Shaping a minibinder for pig ribonuclease K3

This site on ribonuclease K3 from Sus scrofa asks a helical binder to fit a surface made largely of loops. Aromatic rings and prolines lie among positive charges and exposed backbone, so the binder must cover greasy patches without leaving polar groups stranded.

The target sequence: IPKNLTRAQWFTIQHIQPSPLQCNKAMNSVNNYTWHCKPQNTFLHDSFQDVATACNLPNITCKNGQNNCHQSAKPVSLTQCSFTGGNYPNCRYKDAAQYKFFIVACDPPQKGDPPYPFVPVHLDKII

The starting minibinder, 89 residues long: SIVKELEEEIYDVLKNTGKSINKYYKKKWLTEKELIRFLKLISAVWDEFDTAPRTEKALRKILKKAKKLLKKLDKVAAKNKKALKKANQ

Here is the predicted structure of the unmutated complex.
Amino acid sequence: IPKNLTRAQWFTIQHIQPSPLQCNKAMNSVNNYTWHCKPQNTFLHDSFQDVATACNLPNITCKNGQNNCHQSAKPVSLTQCSFTGGNYPNCRYKDAAQYKFFIVACDPPQKGDPPYPFVPVHLDKII
Amino acid sequence: SIVKELEEEIYDVLKNTGKSINKYYKKKWLTEKELIRFLKLISAVWDEFDTAPRTEKALRKILKKAKKLLKKLDKVAAKNKKALKKANQ
Repeated sequence: IPKNLTRAQWFTIQHIQPSPLQCNKAMNSVNNYTWHCKPQNTFLHDSFQDVATACNLPNITCKNGQNNCHQSAKPVSLTQCSFTGGNYPNCRYKDAAQYKFFIVACDPPQKGDPPYPFVPVHLDKII
Repeated sequence: SIVKELEEEIYDVLKNTGKSINKYYKKKWLTEKELIRFLKLISAVWDEFDTAPRTEKALRKILKKAKKLLKKLDKVAAKNKKALKKANQ
């Protein structure tokens, strides 16, 4: 997690893009925090608020064995960005639009987060 | 706190590793295949860092992985730099 960001803020930077996007531009906001071209990244085309409603749904097991994961009630529009070449900061990506469910890990908010009971902090997978 | 100090140290090591990947590739000390490999490796360490419990034990393991990755990157780049220098003689 980059300095001075909450886990939910970092999740938002990486995975929340309500508007249609082009990966080559959208990935700059992610890669500028990590100083490398991230090989793959998923942007959900929903608001943070709508994605966070998944945290109120029943718990399921995450990939890492924790039990704080939640599947979205419905599929959402999303874009997967896959690295095709270039050298940071000029990273090139292939855009793949999909319509799939997402699974997020949720934790209590940190200072600076919206005052929800739980907020998304990690995108576990899309299905 | 020790947890906060470990988080800052992990962040700094990963930042420096990312900068080194970029520099070495620009200097042609990494092949494109090696670039992609190291991008996958550093991204995996970032993911572990993002998901790990914020405990001293878990963060020390991640710091060790991050330092090991940087050391491996430096070794690969040094070998390729030396080979490139001989090829240009």

Nothing here is measured in a lab: the structures are computed, and each effect is judged from the modelled interface. Each trial is compared with the baseline, the best design so far. Mutations are always in the binder, and target residues are marked as such.

Q: How do tyrosine 11 to glutamate, isoleucine 42 to proline and tryptophan 46 to glutamine affect the bound state?

A: It is predicted to be greatly destabilised, and the baseline stays. In helix 1, Glu11 gains hydrogen bonds to the backbone of target Ile1 and Lys3. In helix 2, however, Pro42 only grazes target His36, and Gln46 gives up the tryptophan's contact with target Thr34 and His36. Proline may also distort the helix, though its share of the loss cannot be separated.

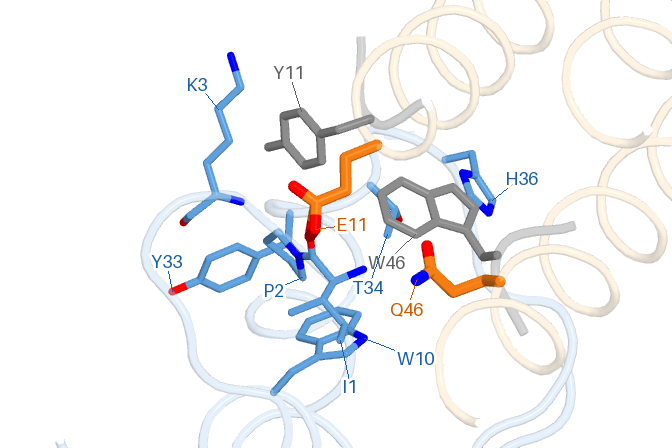
Tyrosine 11 to glutamate and tryptophan 46 to glutamine near target Ile1, Pro2 and His36, with old side chains gray, new ones orange and target residues blue. Each close-up shows one of several predicted models, with close polar atoms joined by dashes; a bond that most other predictions lack is treated as absent in the text.

Q: Would I regret ordering lysine 40 to isoleucine with isoleucine 42 to tyrosine?

A: Probably; predicted binding gets worse, so neither is kept. Ile40 still rests on target Pro39, and Tyr42 stays against target His36 while hydrogen bonding to the target's Thr34 backbone. Neighbouring contacts shift, with binder Lys19 leaving target Trp35, which suggests the larger ring may not fit without rearrangement.

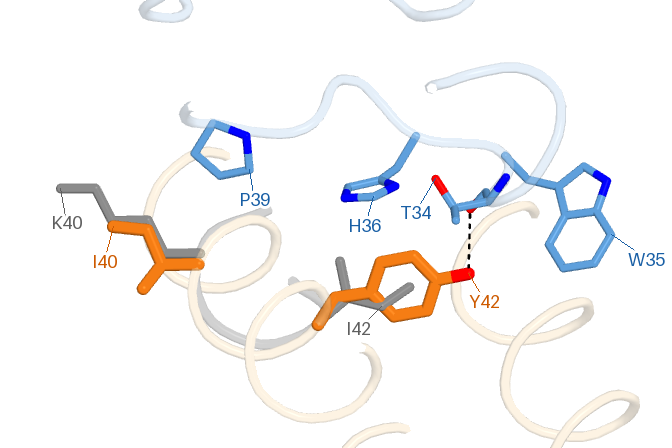
Isoleucine 42 to tyrosine and lysine 40 to isoleucine, with target Thr34, His36 and Pro39.

Q: Do glutamate 8 to aspartate, lysine 40 to asparagine and tryptophan 46 to glutamate strengthen or weaken the complex?

A: They strengthen it in the prediction, and all three enter the baseline. Asp8 and Asn40 keep their respective contacts with target Lys3 and Pro39. Glu46 replaces a bulky ring lying against target Thr34 and His36 with a hydrogen bond to that histidine. A polar partner may suit this spot, but no single mutation can claim the gain.

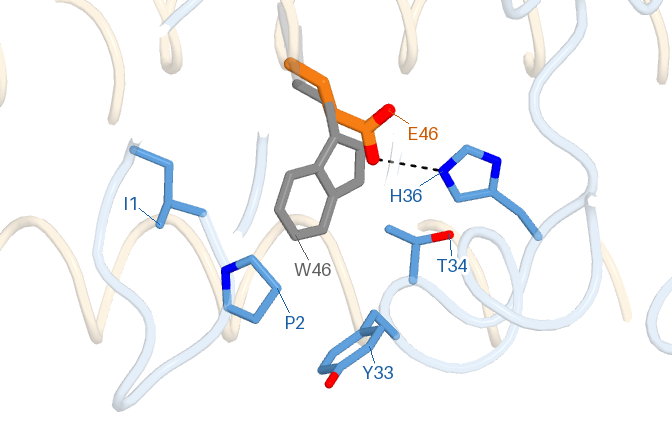
Tryptophan 46 to glutamate, with target Thr34 and His36.

Q: How would you characterise the impact of asparagine 16 to aspartate, glutamate 32 to aspartate and threonine 51 to alanine?

A: The modelled bound state is slightly stabilised, and this becomes the baseline. Positions 16 and 32 have no lasting contact with the target. Ala51 stays against target His122, while its backbone hydrogen bond moves from target Gln66 to Asn64. Binder Asp50 gains a hydrogen bond to target Gln14, and binder Pro53 meets target Gln66, so the end of helix 2 may settle better.

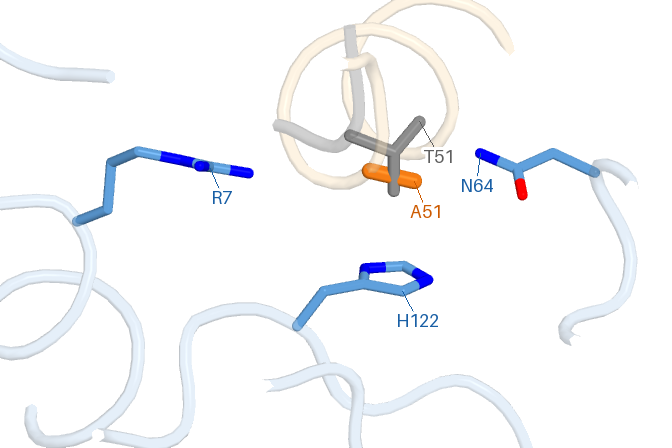
Threonine 51 to alanine, with target Arg7, Asn64 and His122.

Q: Is the set of isoleucine 36 to valine, asparagine 40 to leucine and aspartate 47 to glutamate one I'd regret ordering?

A: Not really; predicted binding is about the same, and the baseline stands. Glu47 forms a salt bridge with target Lys38 and Leu40 leans on target Pro39, but the shorter Val36 nearly loses target Phe83. These changes may cancel, or each may matter little.

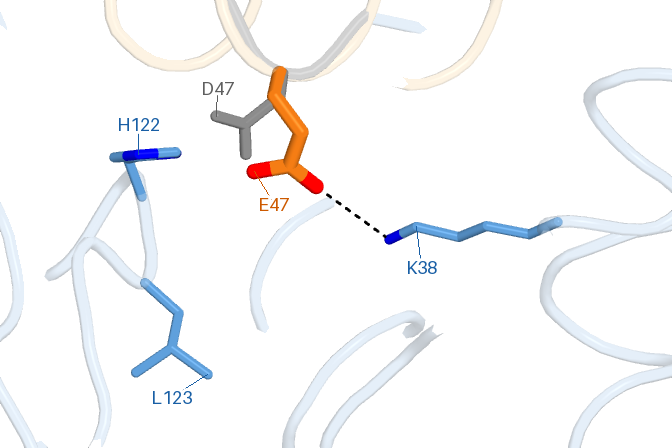
Aspartate 47 to glutamate, with target Lys38 and His122.

Q: Do asparagine 22 to threonine and lysine 26 to glutamate strengthen or weaken the complex?

A: They slightly strengthen the modelled complex, and both are carried forward. Thr22, in helix 1, keeps contact with target Tyr88, hydrogen bonds to the backbone of target Trp35 and uses its own backbone to bond with target Asn87. Glu26 only brushes that asparagine. Bridging two target loops may help, although the mutations are not tested separately.

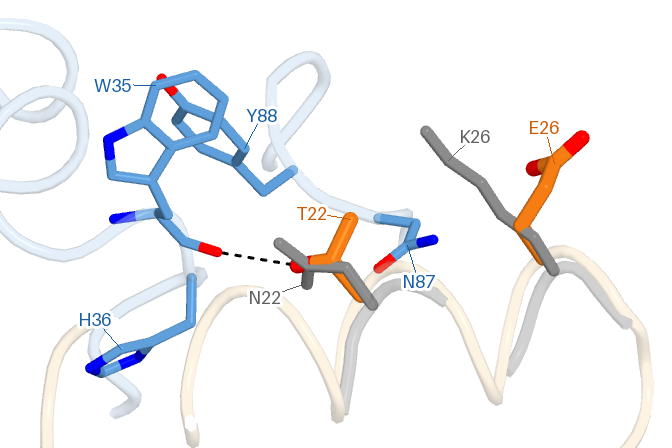
Asparagine 22 to threonine and lysine 26 to glutamate, with target Trp35, Asn87 and Tyr88.

Q: What do lysine 19 to phenylalanine and aspartate 50 to asparagine do to the bound state?

A: It is essentially unaltered in the prediction, so neither is kept. Phe19 lies against target Trp35 as the lysine does. Asn50 retains the backbone hydrogen bond to target Arg7 but loses the bond to target Gln14, which therefore seems dispensable here.

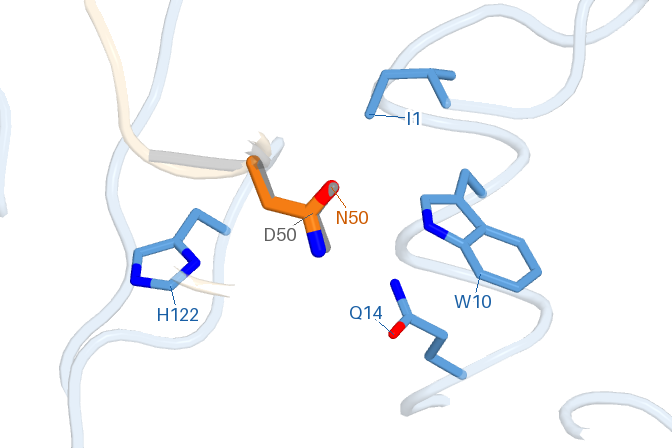
Aspartate 50 to asparagine, with target Trp10 and Gln14.

Q: Would I regret ordering isoleucine 42 to valine with alanine 77 to glycine?

A: Not really; expected binding hardly moves, and the baseline stays. Val42 still meets target His36, so a slightly smaller branched side chain appears sufficient. Position 77, in helix 3, makes no stable target contact either way.

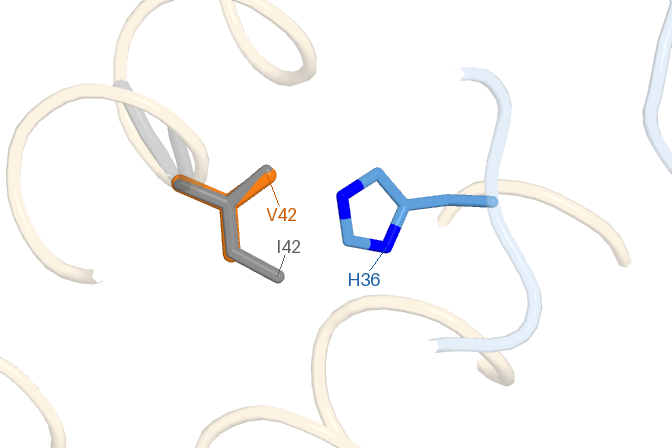
Isoleucine 42 to valine, with target His36.

Q: Do alanine 51 to threonine and proline 53 to glutamine strengthen or weaken the complex?

A: They are predicted to weaken it and are dropped. Thr51 shifts its backbone hydrogen bond from target Asn64 back to Gln66, while Gln53, in the loop after helix 2, loses most of proline's contact with that target glutamine. Binder Tyr11 and Phe49 also leave target Ile1. A small residue followed by a rigid loop may seat the binder better.

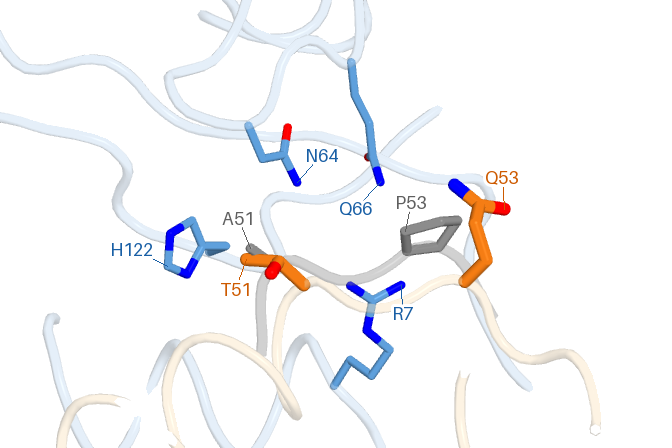
Alanine 51 to threonine and proline 53 to glutamine, with target Asn64, Gln66 and His122.

Q: How do glutamate 9 to lysine, glutamate 26 to lysine and asparagine 40 to lysine affect the bound state?

A: Its computed stability is about the same, and the baseline holds. Position 9 has no lasting target contact, Lys26 only skims target Asn87, and Lys40 rests on target Pro39 as binder Leu39 leaves it. These positions seem to tolerate a considerable swing in charge.

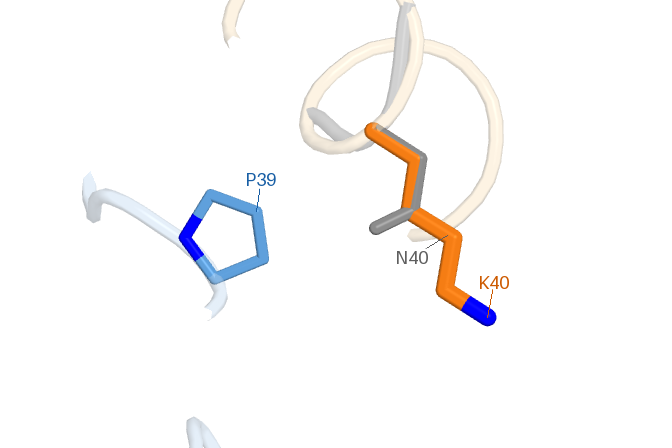
Asparagine 40 to lysine, with target Pro39.

Q: Would I regret ordering glutamate 7 to glycine, serine 43 to methionine and glutamate 46 to tyrosine?

A: Not really; predicted binding is much the same, and none is kept. Gly7 loses a faint contact with target Arg7, while Met43 spreads beyond target Pro39 to Lys38 and Gln40. Tyr46 trades the hydrogen bond to target His36 for contact with target Thr34 and His36. That bond appears replaceable, at least in this combination.

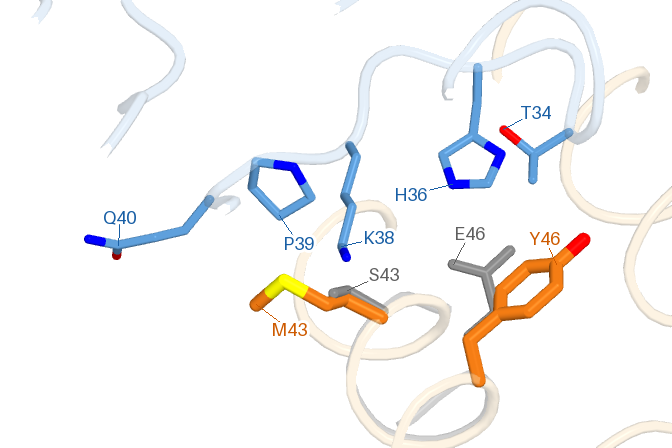
Serine 43 to methionine and glutamate 46 to tyrosine, with target Thr34, His36 and Pro39.

Q: Do lysine 15 to valine, isoleucine 36 to methionine and arginine 54 to serine strengthen or weaken the complex?

A: They do neither in the model, so the baseline remains. Val15 keeps contact with target Trp35, and Met36 with target Phe83. Ser54 removes a positive charge near target Arg7 but also most of the contact with it, perhaps an even trade.

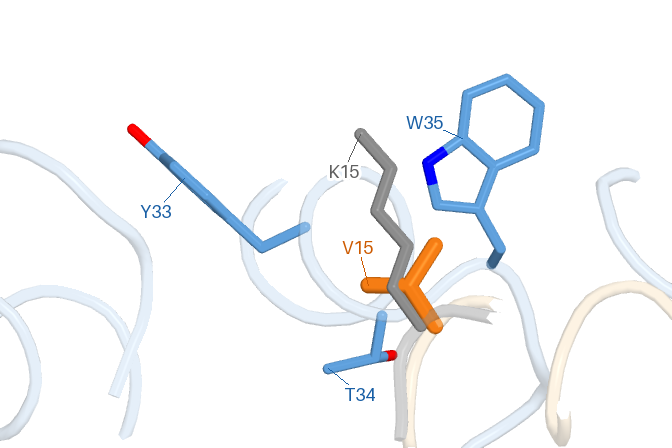
Lysine 15 to valine, with target Tyr33, Thr34 and Trp35.

Q: How would you characterise the impact of glycine 18 to valine and lysine 19 to phenylalanine?

A: The predicted bound state is destabilised, and both are dropped. Phe19 stays on target Trp35, while Val18 presses against target Trp35 and His36, which glycine scarcely reaches. Binder Tyr11 and Thr22 lose their hydrogen bonds to the backbone of target Tyr33 and Trp35. Since Phe19 is tolerated in an earlier pairing, the likelier cause is valine pushing helix 1 away from the target.

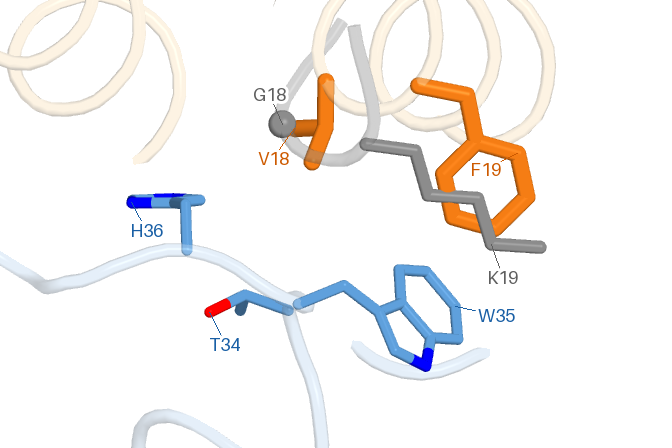
Glycine 18 to valine and lysine 19 to phenylalanine, with target Trp35 and His36.

Q: Is the set of tyrosine 11 to glutamine, serine 43 to valine and aspartate 50 to tyrosine one I'd regret ordering?

A: Probably; modelled binding gets worse, and the baseline stays. Val43 adds contact with target Lys38, and Tyr50 with target Ile1 and Trp10. Gln11 bonds to the backbone of target Ile1 but gives up tyrosine's reach to target Pro2, Lys3 and Tyr33. Binder Asp12 also loses its salt bridge to target Lys3. A loosened helix 1 may outweigh the new contacts.

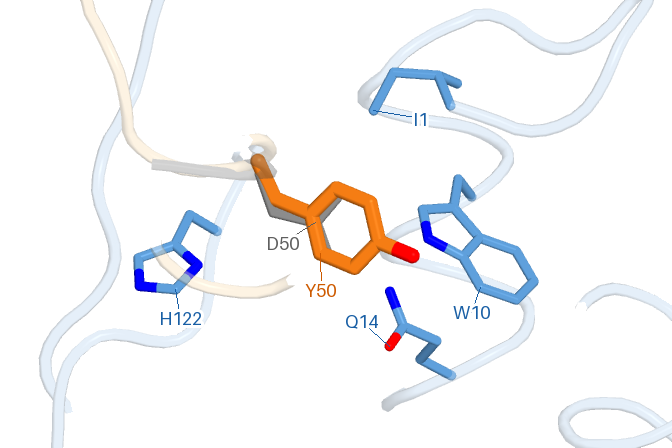
Aspartate 50 to tyrosine, with target Ile1, Trp10 and Gln14.

Q: Do threonine 22 to serine and alanine 51 to serine strengthen or weaken the complex?

A: They do neither in the prediction and are not kept. Ser22 preserves the hydrogen bonds to target Trp35 and Asn87, though it loses contact with target Tyr88. Ser51 meets target Asn64 and His122 just as alanine does. Both sites seem to accept a small hydroxyl side chain.

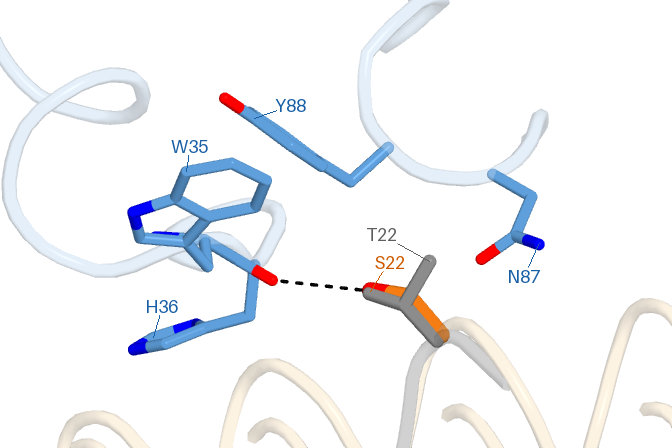
Threonine 22 to serine, with target Trp35, Asn87 and Tyr88.

Q: What do threonine 22 to asparagine, asparagine 40 to lysine and isoleucine 42 to valine do to the bound state?

A: Its predicted stability barely changes, and the baseline stands. Asn22 keeps the bond to the target's Trp35 backbone and the contact with target Tyr88, but loses the bond to target Asn87. Lys40 lies on target Pro39, and Val42 on target His36. Threonine itself appears unnecessary at position 22.

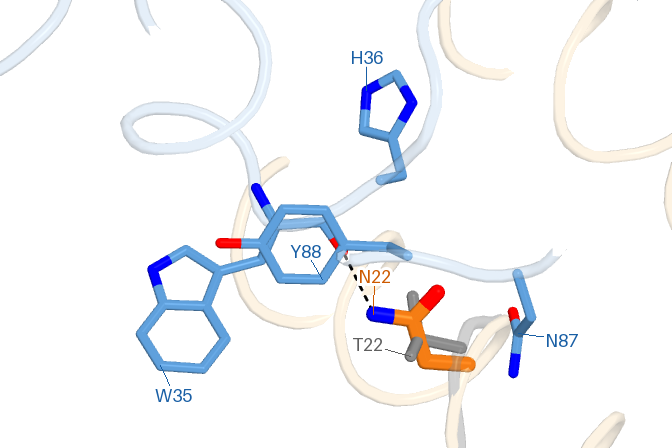
Threonine 22 to asparagine, with target Trp35, Asn87 and Tyr88.

Q: Would I regret ordering glutamate 26 to lysine, serine 43 to aspartate and alanine 44 to lysine?

A: Not really; computed binding is about unchanged, and none is carried forward. Lys26 grazes target Asn87, Asp43 keeps serine's place on target Pro39, and Lys44 finds no steady partner. Binder Asp47 gains a hydrogen bond to target His122 while binder Ile36 leaves target Phe83, with no evident net effect.

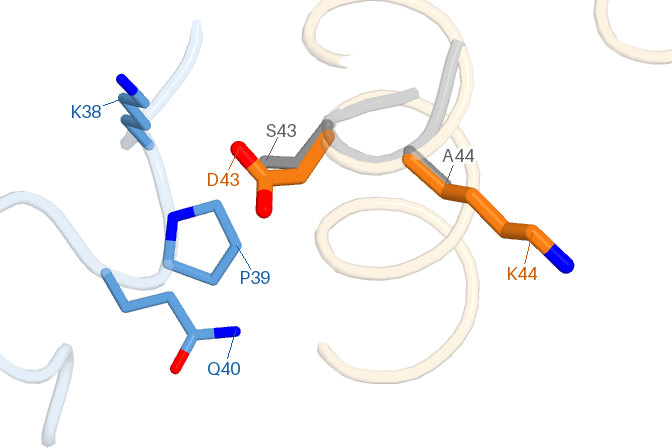
Serine 43 to aspartate and alanine 44 to lysine, with target Lys38, Pro39 and Gln40.

Q: Do threonine 22 to serine, asparagine 40 to lysine and isoleucine 42 to valine strengthen or weaken the complex?

A: They are predicted to do neither, so the baseline holds. Ser22 exchanges its bond to target Trp35 for bonds to target Asn87 and the target's Tyr88 backbone. Lys40 and Val42 again meet target Pro39 and His36. These loops seem to offer position 22 alternative polar partners.

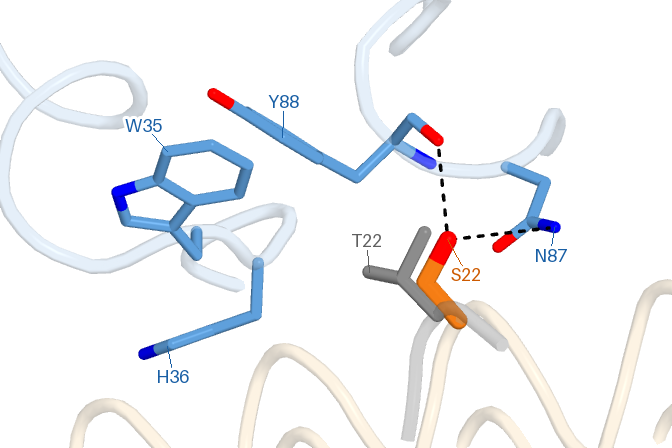
Threonine 22 to serine, with target Trp35, His36, Asn87 and Tyr88.

The best design overall is the baseline set in the sixth trial, whose predicted interface is confident and far better than the start's. It carries Asp8, Asp16, Thr22, Glu26, Asp32, Asn40, Glu46 and Ala51.

Its sequence: SIVKELEDEIYDVLKDTGKSITKYYEKKWLTDKELIRFLNLISAVEDEFDAAPRTEKALRKILKKAKKLLKKLDKVAAKNKKALKKANQ

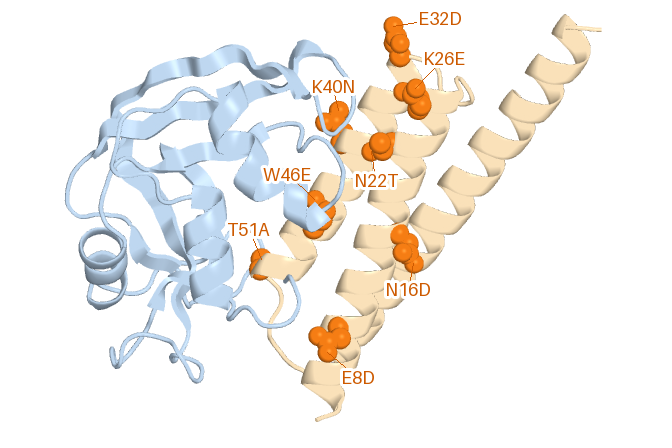
The whole final complex, with the target pale blue, the binder pale orange and side chains that differ from the start as orange spheres.

Q: What does this target want from a binder?

A: Along binder helix 1, the predictions favor an aromatic Tyr11 that covers the target's first three residues and bonds to its Tyr33 backbone, with Asp12 pairing with target Lys3. They favor glycine at 18, side chains at 15 and 19 that offer hydrocarbon surface to target Trp35, and a small hydrogen-bonding residue at 22.

Along binder helix 2, the favored design places Leu35, Ile36 and Leu39 on target Phe83, with a compact, branched isoleucine or valine at 42 against target His36. Glutamate at 46 bonds to that histidine, though tyrosine is tolerated alongside Met43. Alanine or serine at 51 fits against target His122, and Pro53 meets target Gln66. Binder positions 26, 40 and 43 accept varied chemistry.

The predictions argue against proline or tyrosine at 42, added bulk at 18, replacing Tyr11 with glutamate or glutamine, and combining Thr51 with Gln53. Each warning is an inference from mutations made in groups. Several variants add contacts yet fare worse in the model, so a new contact is best judged together with whatever it displaces.